The target is the regulatory protein RecX from Neptuniibacter.

Target sequence: MAEKEYSENELLRKAIDLLSRREYSKAELALKFERLASQQTSEAVLHRLEELGYQSEQRFVESFVRMRVSQGHGLVRIRFDLSRKGITDDLLNEVLEGLNIDWYGQARELYARKYTDPLDVKDYKGKAKRMRFMAQRGYTMDEIHYAMDAESGA

Starting minibinder sequence: MRRRRKRENSDLVFFLLANVESGDKDIFDSEVSSGEEYKSLFSRLSLEELAELRRKVRAAVAKTDDPDARRFFEALEEVYFEVKAEEE

This is the structural model for those sequences.
């Protein structure tokens, strides 16, 4: 443990290398630093990374949202996942204003891709199962209904 | 029945229940070690929503030794009992 403790400069260099490959949240880096350096060193490096512009919560959130949208995830899931990474709702909402994502369209796109066969009007269990899948992906009830109504021609 | 004022709360419960019922344990993972992020989410739910979520999560947590699942459940119970005490 003590034998592997990084200095500020060593930790900073490692963090810059990580950030060269992708964006990271402060929480993600703090967790990686936990076993490499003291809390004091970690806090100093995190502050320095943000000060120098290598790390940005805003860029992390934008990158995360774009990736999850491409994976077919809805906003409920994205918001939940980001909250677990220490991202505030205010920051997420700010980023979303700049991205102008069509969540209703995303829901329809996922539903149409997943379910190529029409749902039998009488198959209530099948309907519930499809709704549960869409909910797991993070779509709201309104978005799910909108996506499934395209199948019925509404 | 008393619906909460924001559909976001109902959608969150539906999302969580769908994942718990499917056996997806990813919802328990957290990169923030405190329970504060969960408490903020749960504090916006009605007592009825919290009670349902508590029952389902308890069953899921009973099937695992995962410390992340226990922290999730502990935060949920803390908020549940706080809200229950307020509503009496």
């Amino acid at each position: 443990m003590a034998e592997k403790e990084y200095s500020e400069n060593e930790l900073l260099r490692k963090a810059i290398d990580l950030l060269s490959r992708r964006e990271y949240s402060k929480a993600e880096l703090a967790l990686k630093f936990e076993r490499l350096a003291s809390q004091q060193t970690s806090e100093a490096v995190l502050h320095r990374l943000e000060e120098l512009g290598y790390q940005s919560e805003q860029r992390f959130v934008e990158s995360f949202v774009r990736m999850r949208v491409s994976q077919g995830h809805g906003l409920v899931r994205i918001r939940f996942d980001l909250s677990r990474k220490g991202i505030t709702d205010d920051l997420l909402n700010e980023v979303l204003e700049g991205l102008n994502i069509d969540w209703y369209g995303q829901a329809r796109e996922l539903y149409a891709r997943k379910y190529t066969d029409p749902l039998d009007v009488k198959d209530y269990k099948g309907k519930a199962k499809r709704m549960r899948f869409m909910a797991q992906r993070g779509y709201t009830m309104d978005e799910i209904h909108y996506a499934m109504d395209a199948e019925s021609g509404a | 029945m008393r619906r909460r004022r924001k559909r976001e709360n109902s959608d969150l419960v539906f999302f969580l229940l769908a994942n718990v019922e499917s056996g997806d344990k990813d919802i328990f993972d957290s990169e923030v070690s405190s329970g504060e992020e969960y408490k903020s989410l749960f504090s916006r739910l009605s007592l009825e929503e919290l009670a349902e979520l508590r029952r389902k999560v308890r069953a899921a947590v009973a099937k695992t030794d995962d410390p992340d699942a226990r922290r999730f459940f502990e935060a949920l119970e803390e908020v549940y009992f706080e809200v229950k005490a307020e509503e009496e």

All structures and binding effects described here come from computation rather than experiment.

The first design makes the swaps S22A, D26E and S33A. In the starting binder, Ser22 hydrogen-bonds to target Gln136, Asp26 forms a salt bridge with target Arg77 and a backbone hydrogen bond to Arg84, and Ser33 has no steady contact. Predicted binding is stronger, and this design becomes the template. Glu26 keeps both interactions, Ala22 only grazes Gln136, Ala33 stays free, and binder Glu21 gains a salt bridge with target Arg132. That charge pair may help, but no single swap can be credited.

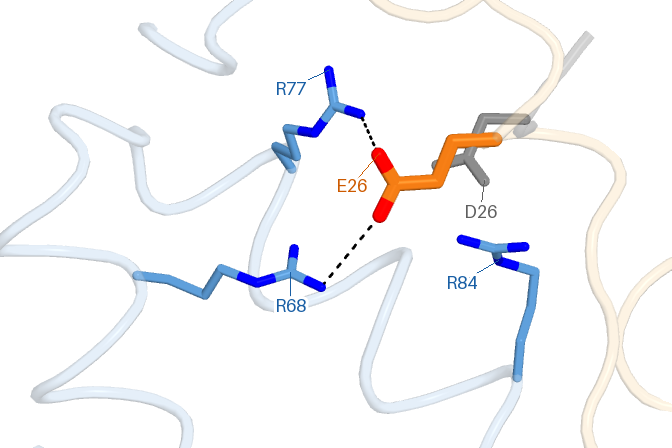
D26E with target Arg68, Arg77 and Arg84; close-ups show the old side chain in gray, the new one in orange and target residues in blue. Throughout, dashed lines are the polar contacts of just the one model drawn; the text follows the consensus of the predictions, so the two can differ.

I27Y replaces a binder loop isoleucine that rests against target Phe80. This design is predicted to bind far more weakly and is set aside. It yields no reliable bound structure, but a plausible reading is that tyrosine is too bulky or polar for this hydrophobic contact.

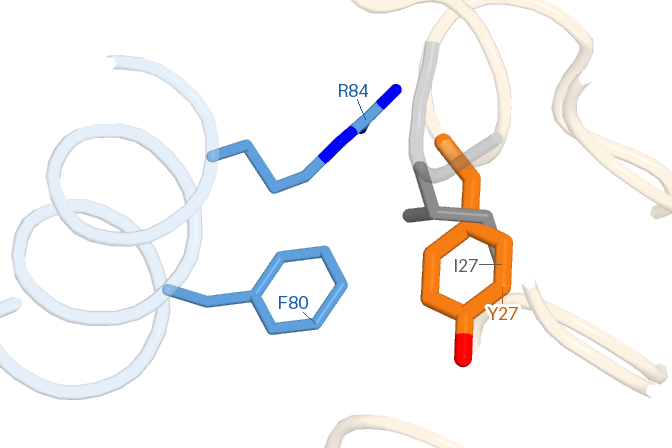
I27Y with target Phe80 and Arg84.

F14R alters the binder's first helix, where Phe14 leans on target Met141. The swap is predicted to be beneficial and joins the template. Arg14 lies against both Ala135 and Met141, so its long aliphatic stem may substitute for the ring while its charge stays solvated. Elsewhere, binder Val32 gains packing on target Ala27 and Lys85, while binder Phe15 and Glu31 lose some packing.

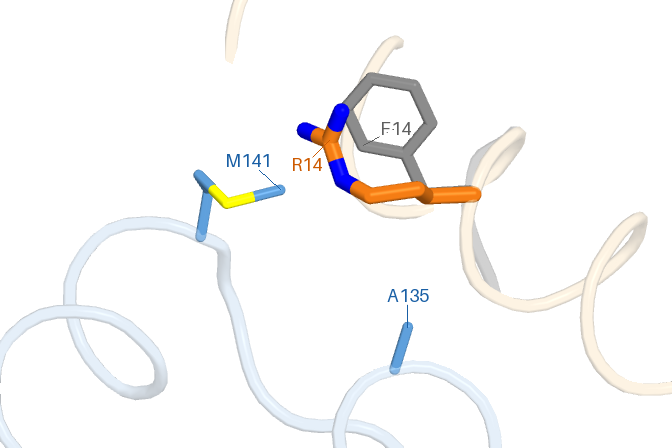
F14R with target Ala135 and Met141.

D11L and N19H come together. Binder Asp11 sits against target Thr140 and hydrogen-bonds to the Met141 backbone, while binder Asn19 hydrogen-bonds to Arg77 and the backbone of Gln136, also packing on the latter. The pair underperforms badly in silico, so the template stands. No dependable complex emerges. Leucine cannot make a side-chain hydrogen bond, a likely cost, though the histidine may share the blame.

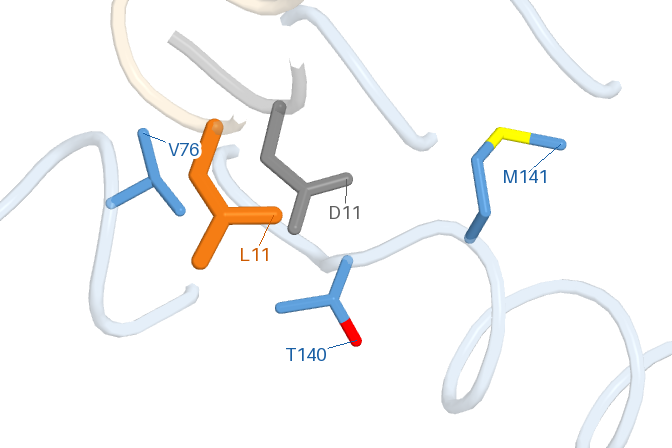
D11L with target Val76, Thr140 and Met141.

The next design combines F15Y, A18Y and N19Q. Binder Phe15 nestles among target Val76, Arg77, Phe80 and Gln136, Ala18 touches Ala135 and Gln136, and Asn19 bonds to Arg77 and Gln136. These swaps are predicted to weaken binding and are dropped. Tyr15 keeps the same neighbors and Tyr18 reaches Arg132, but Gln19 retains only the bond to the Gln136 backbone. Binder Glu26 also loses its salt bridge, so the larger side chains may disturb the polar contacts around Arg77.

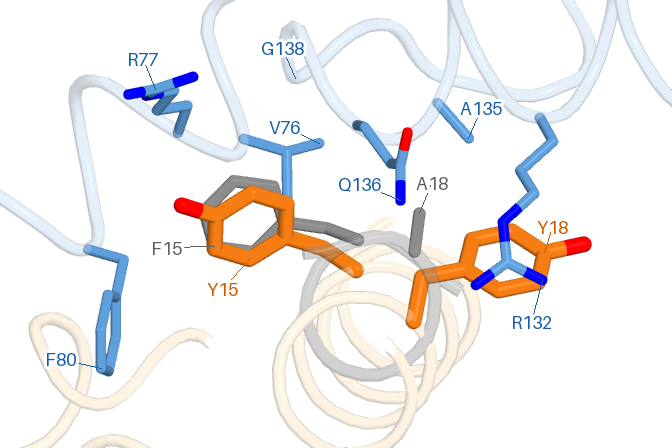
F15Y and A18Y with target Val76, Arg77, Phe80, Arg132, Ala135, Gln136 and Gly138.

F15I, E26Q and Y38I change the binder's ring beside target Val76 and Phe80, its acid paired with Arg77, and a second-helix tyrosine lying on Arg84. Predicted binding is much weaker, and none is kept. The binder's placement is uncertain. Lost aromatic packing and the missing charge are both reasonable suspects.

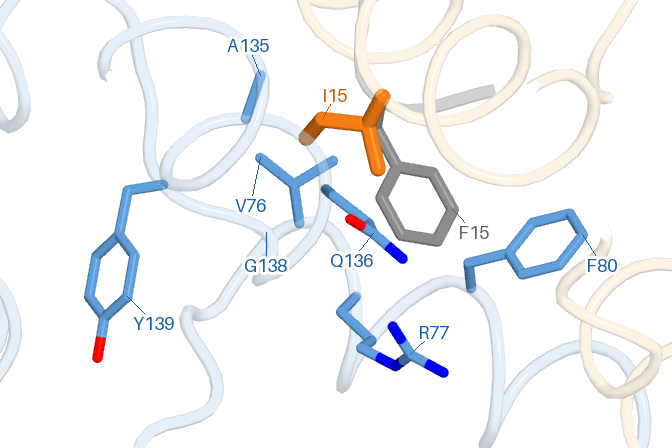
F15I laid onto the template's pose, with target Val76, Arg77, Phe80, Ala135, Gln136, Gly138 and Tyr139.

A22L enlarges a binder residue that only brushes target Gln136. The swap is predicted to be neutral, and the template keeps alanine. Leu22 packs against Arg132 and Gln136, while binder Val32 loses touch with target Ala27. Extra hydrophobic bulk against these polar side chains apparently earns little.

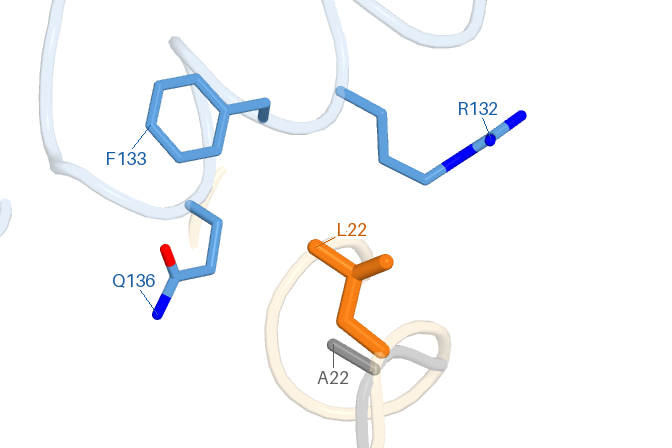
A22L with target Arg132, Phe133 and Gln136.

In E21Y, the outgoing binder glutamate is by now only in marginal contact with target Arg132. The design underperforms the template in silico and is discarded. Tyr21 does pack on Arg132, so the contacts do not explain the result, although an acid may simply suit this basic neighborhood better.

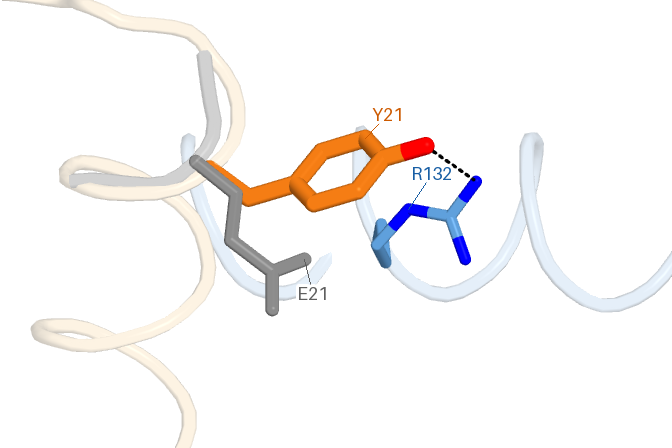
E21Y with target Arg132.

R14D, F15Y and F72A are tested together. Binder Arg14 covers target Ala135 and Met141, Phe15 occupies the patch around Val76 and Phe80, and Phe72, in the fourth helix, skims Phe80. The combination is predicted to be strongly deleterious and is not adopted. No trustworthy pose is found. Aspartate lacks arginine's long stem, Tyr15 adds a hydroxyl to a partly hydrophobic site, and Ala72 could hollow out the binder's core; any of these might contribute.

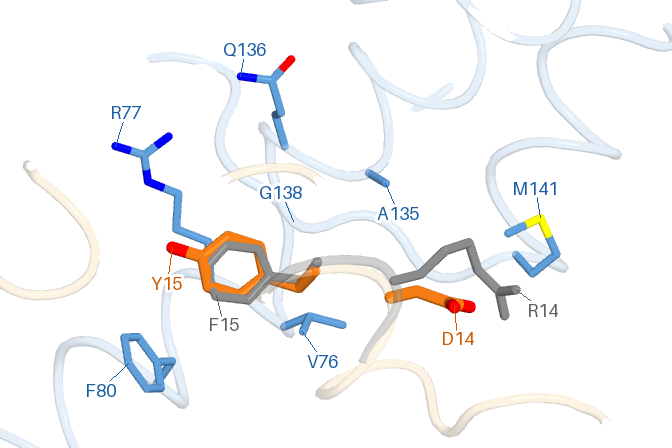
F15Y and R14D with target Val76, Arg77, Phe80, Ala135, Gln136, Gly138 and Met141.

Next come R44K and L76V. Binder Arg44 hardly reaches target Asp89, and binder Leu76 has no lasting target contact. This design is predicted to bind more tightly and takes over as the template. Lys44 forms a salt bridge with Asp89, and Val76 remains off the interface. Binder Leu41 gains contact with target Ser83, while binder Arg7 loses its salt bridge to Asp142. The lysine's charge pair is the likeliest explanation, though an indirect effect of L76V remains possible.

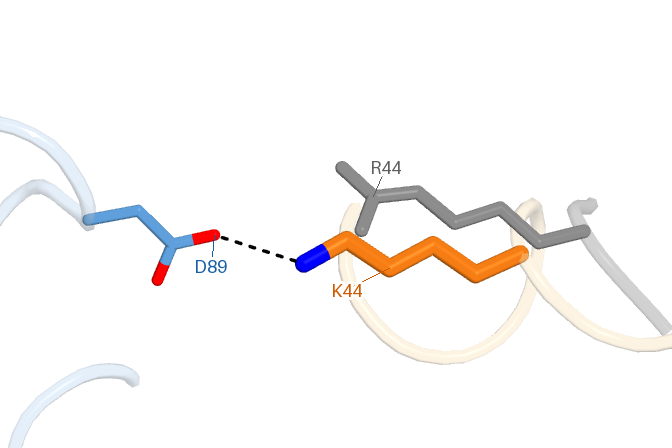
R44K with target Asp89.

D11L, F15I and E26K replace the binder's hydrogen bond to the target Met141 backbone, its ring near Val76 and Phe80, and its salt bridge to Arg77. The design underperforms by a wide margin in silico, leaving the template unchanged. It has no well-defined binding mode. Lys26 would bring a positive charge toward Arg77, and the other two swaps have each appeared in similarly poor designs.

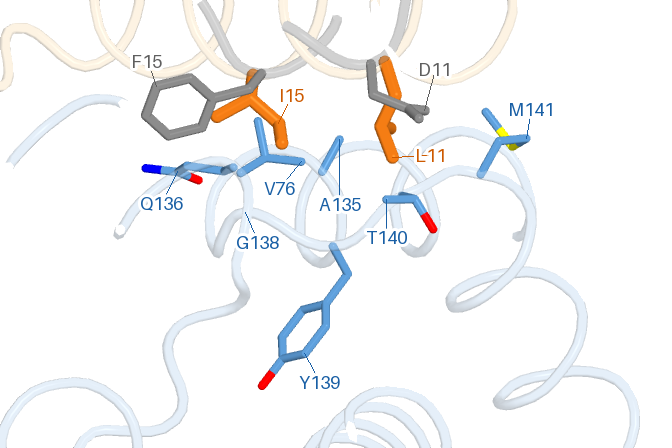
F15I and D11L laid onto the template's pose, with target Val76, Ala135, Gln136, Gly138, Tyr139, Thr140 and Met141.

Another design carries R14M, V32S and E74K. Binder Arg14 lies on target Ala135 and Met141, Val32 packs among Ala27, Glu28, Leu31 and Lys85, and Glu74 makes no steady contact. Predicted binding is about the same, so the template is retained. Met14 scarcely touches its neighbors, Ser32 trades packing for a hydrogen bond to the Arg84 backbone, and Lys74 stays clear of the target. A neutral total may conceal opposing effects.

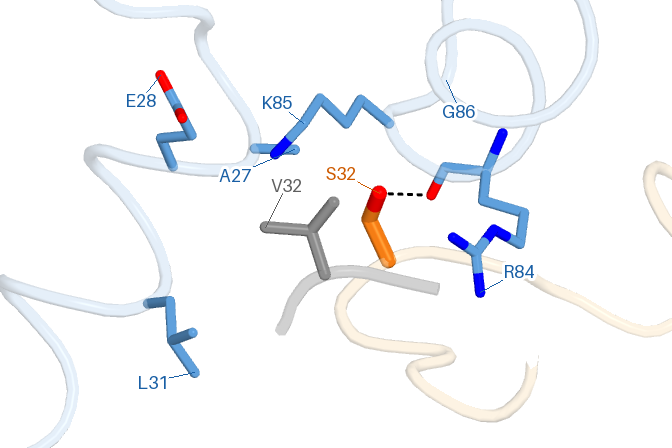
V32S with target Ala27, Glu28, Leu31, Arg84, Lys85 and Gly86.

D11I is paired with A33E. Binder Asp11 holds the target Met141 backbone, and Ala33 now sits against Arg84, with a hydrogen bond between their backbones. The pair is predicted to weaken binding sharply and is rejected. Again no reliable complex results. Every design that makes position 11 hydrophobic has fared this way, which suggests the aspartate matters, although it is never swapped alone.

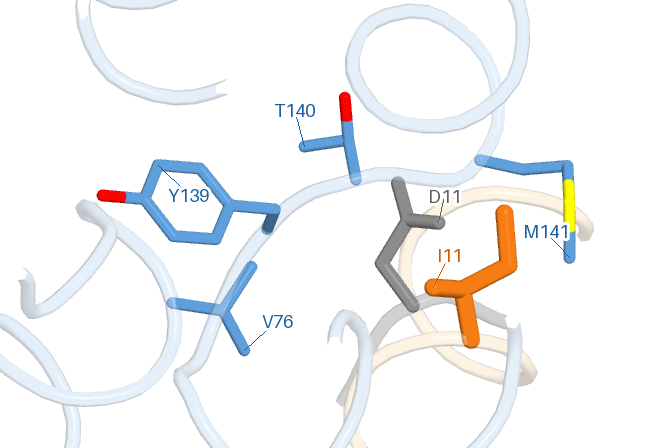
D11I laid onto the template's pose, with target Val76, Tyr139, Thr140 and Met141.

V32S is then tried by itself, removing the binder valine that contacts target Ala27, Glu28, Leu31 and Lys85. It is predicted to be deleterious, and valine stays. Ser32 touches Ala27 and bonds to the Arg84 backbone, but this apparently does not repay the lost packing. In the earlier neutral design, R14M or E74K may have offset the cost.

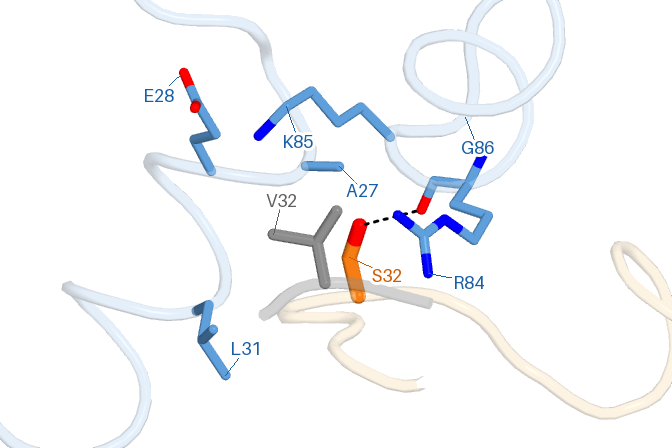
V32S with target Ala27, Glu28, Leu31, Arg84, Lys85 and Gly86.

N19A, E21D and Y38T shorten three binder side chains. Asn19 hydrogen-bonds to target Arg77 and the Gln136 backbone, Glu21 grazes Arg132, and Tyr38 rests on Arg84. The design outperforms the template in silico and replaces it. Thr38 still packs on Arg84 and adds a hydrogen bond to Ser83, while Ala19 barely meets Gln136 and Asp21 has no steady partner. Binder Asp24 now pairs with Arg77, and the Phe28 backbone bonds to Arg84 as Ala33 lets go. Smaller side chains may allow the loop to settle differently, but their separate effects are unknown.

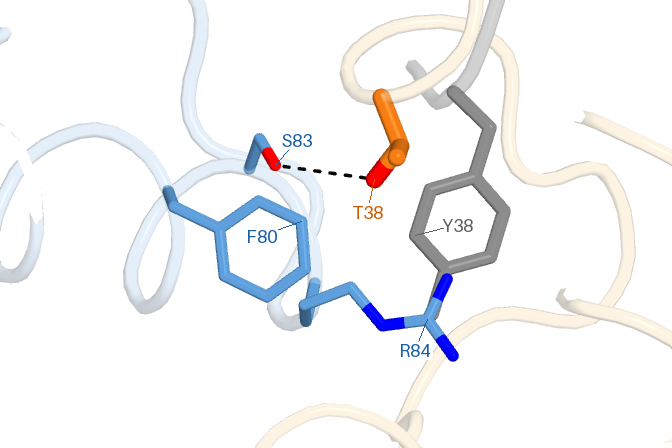
Y38T with target Phe80, Ser83 and Arg84, the old binder laid onto the new pose.

This is the best design overall, with a confidently modelled interface and far stronger predicted binding than the start. It carries F14R, N19A, E21D, S22A, D26E, S33A, Y38T, R44K and L76V.

Final minibinder sequence: MRRRRKRENSDLVRFLLAAVDAGDKEIFDSEVASGEETKSLFSKLSLEELAELRRKVRAAVAKTDDPDARRFFEAVEEVYFEVKAEEE

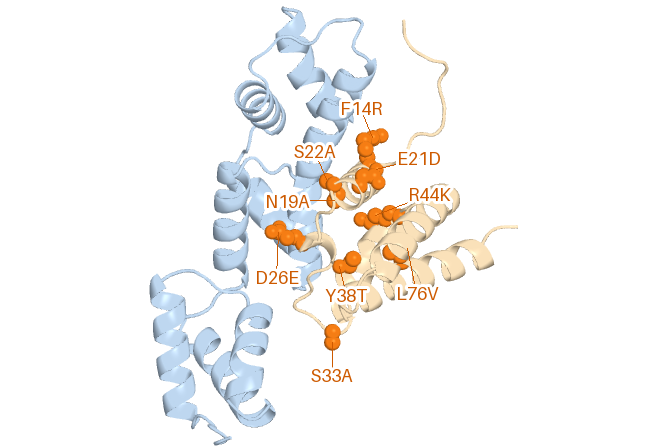
The whole final complex, with the target in pale blue, the binder in pale orange and side chains that differ from the start as orange spheres.

The predictions favor a hydrophobic center around target Phe80, built from binder Leu12, Phe15, Leu16, Ile27, Leu41, Phe42 and Phe72. Around it, they favor matched polar partners: acids at binder positions 24 and 26 for target Arg77, lysine at 44 for Asp89, aspartate at 11 for the Met141 backbone, and threonine at 38 for Ser83, with the binder's loop backbone holding Arg84. Single swaps give the clearest evidence, supporting arginine at 14 beside target Ala135 and Met141, isoleucine at 27, and valine at 32 beside Lys85.

The predictions disfavor tyrosine at binder position 21 or 27 and serine alone at 32, and show no gain from leucine at 22. With less certainty, because the swaps come in groups, they also argue against replacing Phe15, making position 11 hydrophobic, removing the negative charge at 26, or enlarging positions 18 and 19.